Designing an antibody Fv against a Bacillales acyl carrier protein

The target is an acyl carrier protein from Bacillales: MSTLEAYNMAFRNGLELEDDVVLEEMKLGESTEWDSIGHMTLIAEIEDAFDVYIDSDEMTEFHSYQSGIALLQRLGVDIQS

The starting Fv, numbered sequentially along each chain, is: VH: EVKLLESGPGLVQPSQTLSLTCTVSGFSLTDYLVSWVRQPPGKGLEWIAAISSGGIKAYNSALKSRLSINRDTSKSQVFLKMNSLQTEDTAIYFCTRSFGMDPFSYWGPGTMVTVSS VL: DIQMTQSPPSLSASLGDKVTITCQASQDISDFLAWYQQKPGKAPRQLIRYASELALGTPSRFSGSGSGRDFSFSISNVASEDIASYYCLQGFPPFTFGAGTKLEIK

Computed backbone of the complex, before any changes:
Amino acid sequence: MSTLEAYNMAFRNGLELEDDVVLEEMKLGESTEWDSIGHMTLIAEIEDAFDVYIDSDEMTEFHSYQSGIALLQRLGVDIQS
Amino acid sequence: EVKLLESGPGLVQPSQTLSLTCTVSGFSLTDYLVSWVRQPPGKGLEWIAAISSGGIKAYNSALKSRLSINRDTSKSQVFLKMNSLQTEDTAIYFCTRSFGMDPFSYWGPGTMVTVSS
Amino acid sequence: DIQMTQSPPSLSASLGDKVTITCQASQDISDFLAWYQQKPGKAPRQLIRYASELALGTPSRFSGSGSGRDFSFSISNVASEDIASYYCLQGFPPFTFGAGTKLEIK
């Protein structure tokens, strides 16, 4: 499984998404599926999938599909297809 | 028009299980997060449980072992159960709606629950 | 859990005063903080969301500011209808309220 596939799986599992949701367009607080509880679950899925720890400052930084990739890159996880 | 309405037993005895229902209208439960918040008489507000738009559940850490939240999206109802009631659980219980990171923007009128012998 | 320290616990004001209530979060919560007014016997009403944005129908004499850990809520030109308890709430589950501030008018 590629790191991109694992990242997408974390989104679909963490937010309990249907297969037809376009992940790249999702934003915290704009997408109905991405509410505050979903956010905490998504963070937990990401931490588990990539064996990283995301602190409180970093949780607020992760507000879109793209910003999550950028955060993981800073934490030493390169997201590749 | 967005509405939330709580219903419950009013008076319950210690050690029994509390069952509360929040009936909503004007929105779909699959689009919004719904929470339960309580307020003991003369005291502050305490969040106790929530269910996300996707059905993900969260609980107040101190109460988690006694709580269960569920919903029936086809009936527009959210249910709260609280086991092992004590007199300290006497409170007004409110249900509320949130969207995204904007918490508790709509509230029901609350229902009083008294736990007494 | 994120603790919210709200002060003062009570305040007494004259009509027309400006009053300020503060909340401090135990960790950075960005601008994910809301302020609520609760009149006796009523459900809370959201006045401010995202730390500084007025909720629909909130009079402009109410304001909020802050980001990160330190937040303020102010009422300019206090009126008799402002007699209430006021609460902050941080928006990261598990949700936590400040302990509240009771406003009285002399």
């Amino acid at each position: 499984m590629s790191t991109l596939e694992a990242y997408n799986m974390a989104f679909r599992n963490g937010l309990e998404l249907e297969d037809d949701v376009v992940l790249e367009e999702m934003k915290l607080g704009e997408s109905t599926e991405w509410d505050s509880i979903g956010h905490m679950t998504l963070i937990a899925e990401i931490e588990d999938a990539f064996d990283v720890y995301i602190d409180s400052d970093e949780m607020t930084e992760f507000h879109s599909y793209q910003s999550g990739i950028a955060l993981l890159q800073r934490l030493g996880v390169d997201i590749q297809s | 028009e967005v509405k939330l309405l709580e219903s419950g037993p009013g008076l319950v005895q210690p050690s029994q299980t509390l069952s509360l229902t929040c009936t909503v209208s004007g929105f779909s439960l699959t689009d919004y997060l719904v929470s339960w918040v309580r307020q003991p008489p003369g005291k502050g507000l305490e969040w106790i449980a929530a269910i996300s738009s996707g059905g993900i559940k969260a609980y107040n850490s101190a109460l988690k072992s006694r709580l269960s939240i569920n919903r029936d999206t086809s009936k527009s109802q959210v249910f709260l159960k609280m086991n092992s009631l004590q007199t300290e659980d006497t409170a007004i219980y409110f249900c509320t709606r949130s969207f995204g990171m904007d918490p508790f923007s709509y509230w029901g009128p609350g229902t009083m629950v008294t736990v007494s012998s | 859990d994120i603790q919210m320290t709200q002060s003062p616990p009570s305040l007494s004001a004259s009509l027309g005063d400006k009053v300020t209530i503060t909340c401090q979060a135990s960790q950075d919560i960005s601008d994910f903080l809301a302020w609520y007014q609760q009149k006796p016997g009523k459900a809370p009403r959201q006045l401010i969301r995202y730390a500084s944005e007025l909720a629909l129908g909130t009079p402009s004499r109410f304001s909020g500011s802050g980001s990160g850990r330190d937040f303020s809520f102010s009422i300019s030109n206090v009126a008799s209808e402002d007699i209430a308890s006021y609460y902050c709430l941080q928006g990261f589950p598990p949700f936590t309220f400040g302990a509240g501030t009771k406003l009285e008018i002399k």

All structures here are computed, and every outcome is a prediction drawn from a modelled interface, not a measurement.

What happens with VH I51L/S52G/F99N/G100S? Predicted affinity decreases sharply. In the starting design, VH S52 rests against the target's I37, VH F99 lies on its T32, and the backbone of VH G100 hydrogen-bonds to that of its S36. VH I51 only grazes the target. The mutant has no reliable pose, so no single substitution can be blamed, and the starting design remains the incumbent.

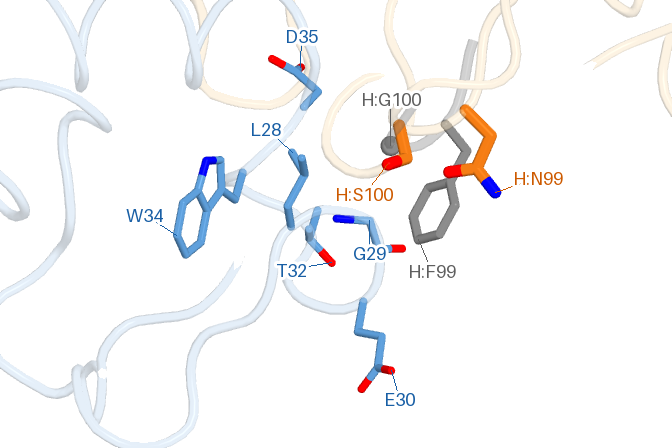
VH G100S and F99N near target L28, T32 and D35, with old side chains gray, new ones orange and target residues blue. Dashes in these pictures mark polar contacts in a single prediction; the text follows the consensus of the predictions, so the two can differ.

How does VH L33G/G100W fare? The modelled interaction gets much weaker, and the pair is dropped. VH L33, in CDR-H1, covers the target's D35 and I37, which glycine has no side chain to do. Tryptophan adds great bulk where CDR-H3 meets the target backbone. Either could be responsible, since the mutant cannot be placed with confidence.

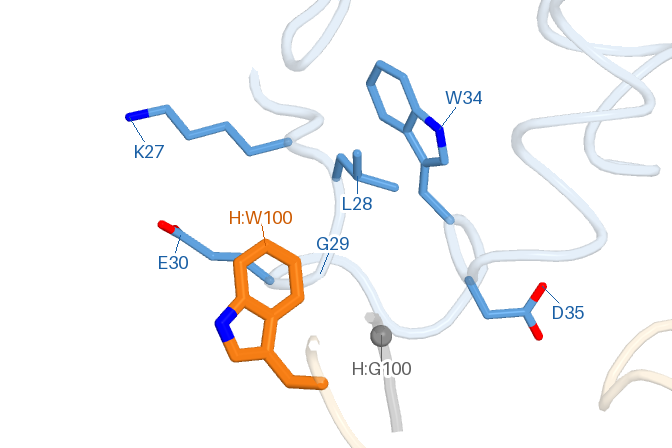
VH G100W, overlaid on the incumbent's pose, near target L28, W34 and D35.

What about VH I56L alone, in CDR-H2? Predicted affinity holds steady, and the incumbent stays. Isoleucine touches the target's L15, E16, I37 and T41, and leucine keeps all but L15. This patch seems to accept either shape of aliphatic side chain.

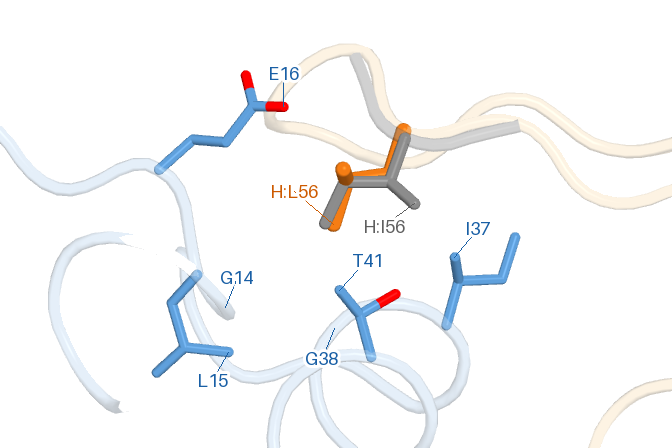
VH I56L beside target L15, E16, I37 and T41.

Does VH F99Y change anything in CDR-H3? It is expected to make little difference and is not kept. The ring still lies on the target's T32, and the new hydroxyl hydrogen-bonds to the backbone of its E30. That bond may only repay the cost of taking the hydroxyl out of water.

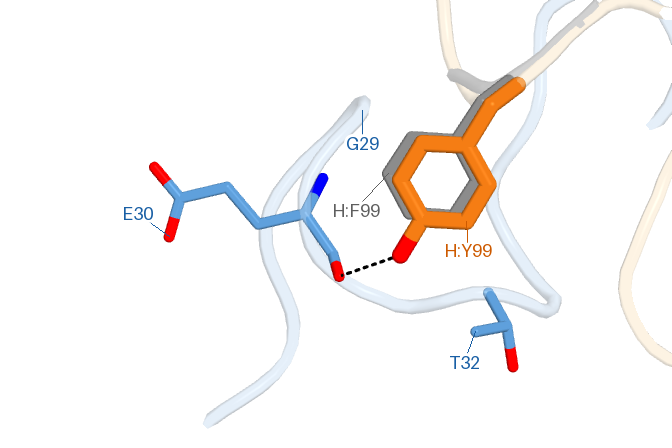
VH F99Y with target G29, E30 and T32.

What does VL Q27M do in CDR-L1? The modelled interaction is essentially unchanged, so the incumbent stands. Methionine settles against the target's S56, which glutamine only brushes, but a small polar residue probably offers it little hydrophobic surface to bury.

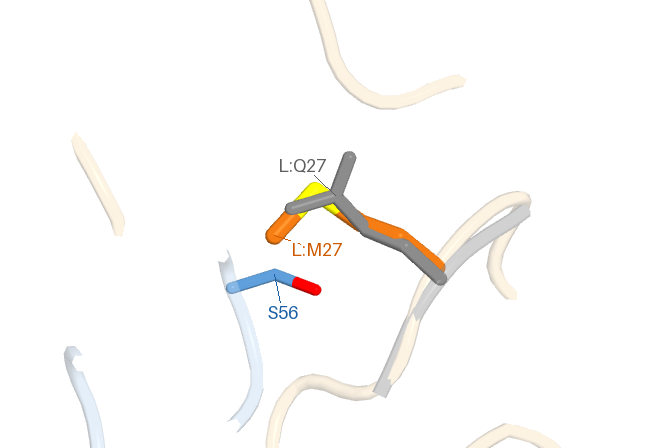
VL Q27M next to target S56.

How does the target respond to VH L33K/S52R/F99N? Predicted affinity falls steeply, and the mutant is discarded without a dependable pose. Positive charges might seem to suit an acidic target, but VH L33 and S52 both sit against its hydrophobic I37, where long charged side chains would be hard to bury. The ring on the target's T32 is also gone, so the cause stays uncertain.

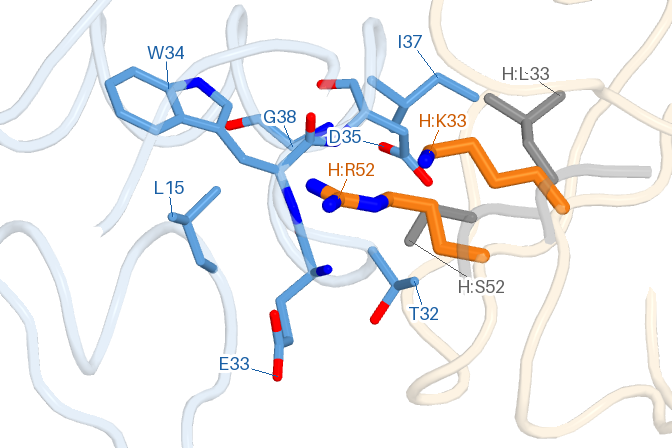
VH S52R and L33K, overlaid on the incumbent's pose, around target D35 and I37.

What comes of pairing VH A58G with VL F32Y? Predicted affinity increases, making this the new incumbent. Without its methyl group, VH position 58 scarcely reaches the target's I37, while VH A50 now packs there. VL Y32 lightly touches the target's L28 and T60, where phenylalanine had no lasting contact, and VH F99 spreads onto the target's G29 and E30. The Fv may be seating itself differently, though neither substitution can be credited alone.

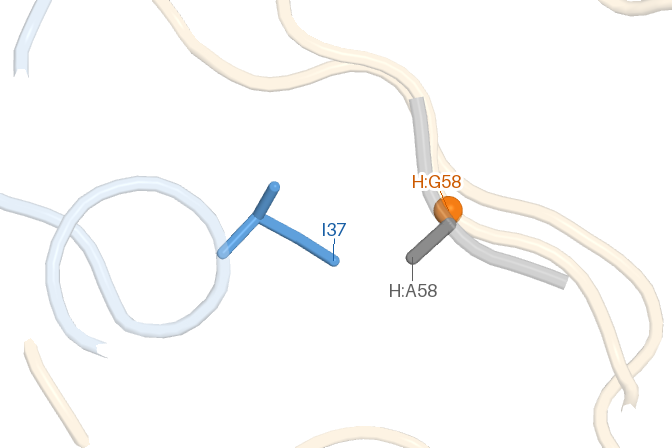
VH A58G beside target I37.

Where does VH G54Y/F99N lead? It is expected to hurt badly and is rejected. VH G54 lies just off the target's L15 and E16, where tyrosine may not fit, and asparagine gives up the ring lying along the target's G29, E30 and T32. No trustworthy pose emerges. All three mutants carrying VH F99N have lost their pose, which makes it suspect, although it always comes with other substitutions.

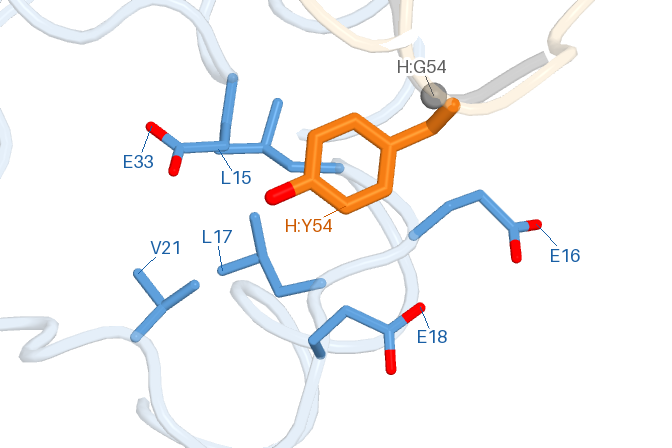
VH G54Y, overlaid on the incumbent's pose, near target L15, E16 and E18.

And VL P93A, in CDR-L3? The modelled interaction gets stronger, and the substitution is carried forward. Alanine keeps proline's contacts with the target's S36 and I37 but loses M40. Elsewhere, the VL G91 backbone gains a hydrogen bond to the target's S36, VL D28 gains one to its T60, and VL Y32 packs against its L28. Meanwhile VH S53 loses its hydrogen bonds to the target's D35, and VH D31 leaves its T32. Removing the rigid proline ring plausibly lets the light chain settle closer, outweighing those losses.

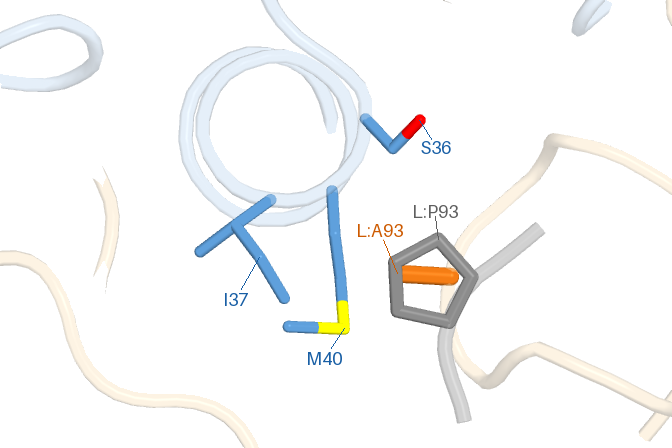
VL P93A with target S36, I37 and M40.

What is the effect of VH L33K/S52K/I56F/M101V? Predicted affinity drops a long way, with no credible pose, and the incumbent is retained. Charges again replace two neighbours of the target's I37. Phenylalanine enlarges a third, and valine shortens the methionine that reaches the target's L28 and S36. Burying charge is a plausible problem, but these effects cannot be separated.

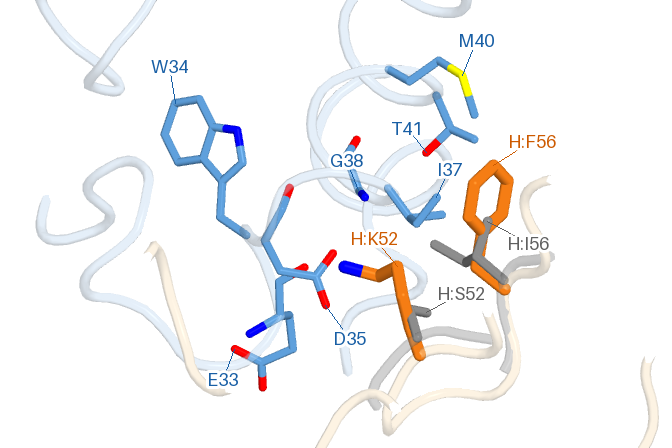
VH I56F and S52K, overlaid on the incumbent's pose, near target D35, I37 and T41.

How about VH S53A/I56L/F99Y with VL I29V? The combination is expected to help and becomes the incumbent. VH S53 has already lost its bonds to the target's D35, so its hydroxyl may be dispensable. VH L56 trades the target's I37 for T41, VH Y99 stays on its T32, and VL V29 skims its T60 as isoleucine did. VL A93 gains the target's M40, while VL S30 slips off its T60. VH I56L and F99Y were each neutral on the starting design, and these small shifts do not clearly explain the gain.

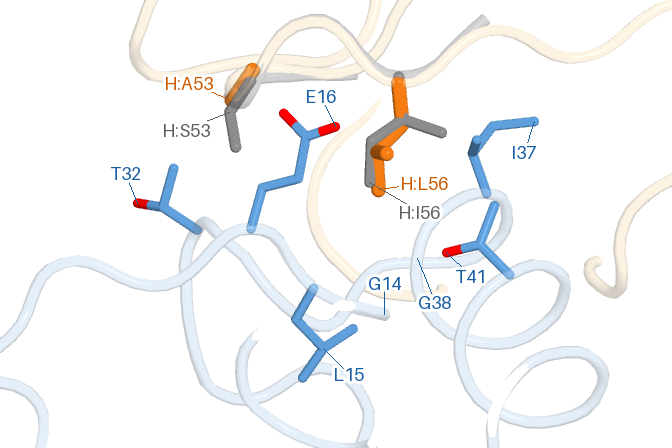
VH I56L and S53A among target L15, E16, T32 and T41.

What follows from VH L33I/K57L/S105E with VL F92L? The modelled interaction gets weaker, so none is kept. VH I33 preserves the contacts with the target's D35 and I37, VH position 57 stays peripheral, and VH position 105 has no stable contact either way. The clearest loss is at VL position 92, where phenylalanine lies across the target's H39, M59 and T60, while leucine only grazes H39 and T60. Losing that broad ring may outweigh new contacts with the target's M40, S56 and T60 elsewhere.

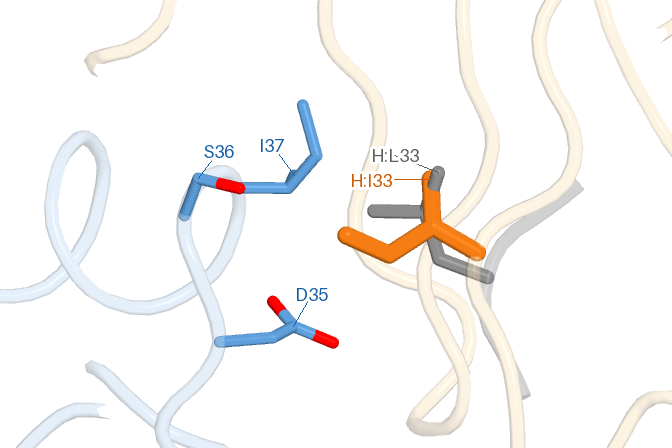
VH L33I against target D35, S36 and I37.

What does VH K57L do by itself? Predicted affinity stays about level, and the incumbent is unchanged. Lysine and leucine both merely brush the target's I37 and M40. This suggests that the previous decline came from the other substitutions or their combination.

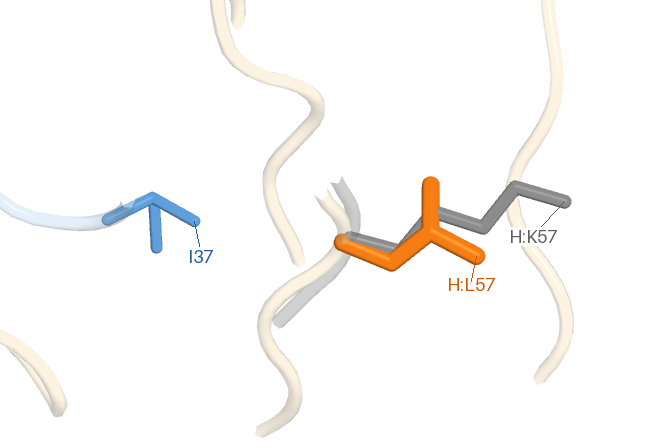
VH K57L near target I37.

How does VH G54A do alongside VL Q27S/D31N? Predicted affinity increases, and all three enter the incumbent. VH A54 lightly touches the target's L15 as well as E16, VL S27 stays on its S56, and VL N31, like the aspartate before it, has no persistent contact. Nearby, VL I2 now reaches the target's S56. VL D28 exchanges its earlier hydrogen bond to the target's T60 for backbone bonds to D57 and T60, and its charge no longer sits close to that of D57. Relief of this repulsion may contribute, though the responsible substitution is unknown.

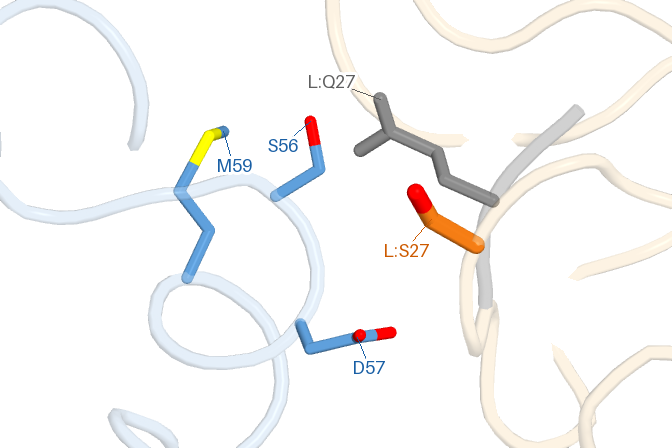
VL Q27S with target S56, D57 and M59.

What happens with VH G58L and VL S27F/D28T? They are expected to hurt and are left out. VH L58 presses on the target's I37 and M40, and VH L56 regains I37, but VH A50 loses it. VL F27 touches the target's S56 as VL I2 leaves it, and VL F92 loses its L28. VL T28 packs against the target's D57 and T60 without the backbone hydrogen bonds. The added bulk appears to displace useful contacts.

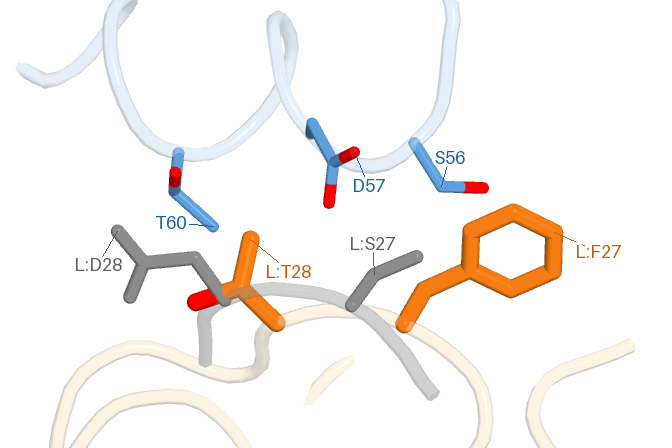
VL D28T and S27F beside target S56, D57 and T60.

The best design is therefore the incumbent carrying VH S53A/G54A/I56L/A58G/F99Y and VL Q27S/I29V/D31N/F32Y/P93A. Its interface is confidently modelled, and its predicted affinity is far above that of the start.

Its sequence is: VH: EVKLLESGPGLVQPSQTLSLTCTVSGFSLTDYLVSWVRQPPGKGLEWIAAISAAGLKGYNSALKSRLSINRDTSKSQVFLKMNSLQTEDTAIYFCTRSYGMDPFSYWGPGTMVTVSS VL: DIQMTQSPPSLSASLGDKVTITCQASSDVSNYLAWYQQKPGKAPRQLIRYASELALGTPSRFSGSGSGRDFSFSISNVASEDIASYYCLQGFAPFTFGAGTKLEIK

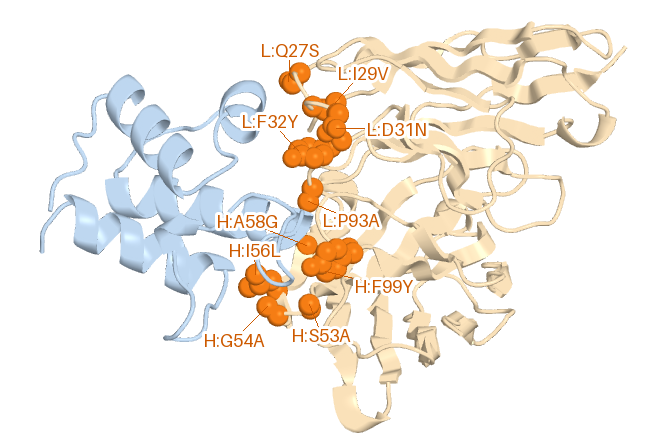
The final complex, with the target pale blue, the binder pale orange and side chains that differ from the start as orange spheres.

The predictions favor a snug, uncharged surround for the target's I37, made from VH L33, A50 and S52 and VL A93, with VH position 58 kept small. The target's S36 takes backbone hydrogen bonds from VH G100 and VL G91, and alanine is preferred to proline at VL position 93. Aromatic rings suit VH position 99, on the target's T32, and VL position 92, on its L28, H39 and T60. VH M101 and VL Y32 also cover the target's L28, while either leucine or isoleucine at VH position 56 serves its L15, E16 and T41.

At the edge, the favored arrangement has the VL D28 backbone bonded to the target's D57 and T60, with VL R69 forming a salt bridge to D57. Judging from mutants with several substitutions, the things to avoid are charges at VH positions 33 and 52, bulk at VH positions 54, 58 and 100, and loss of the rings at VH position 99 and VL position 92.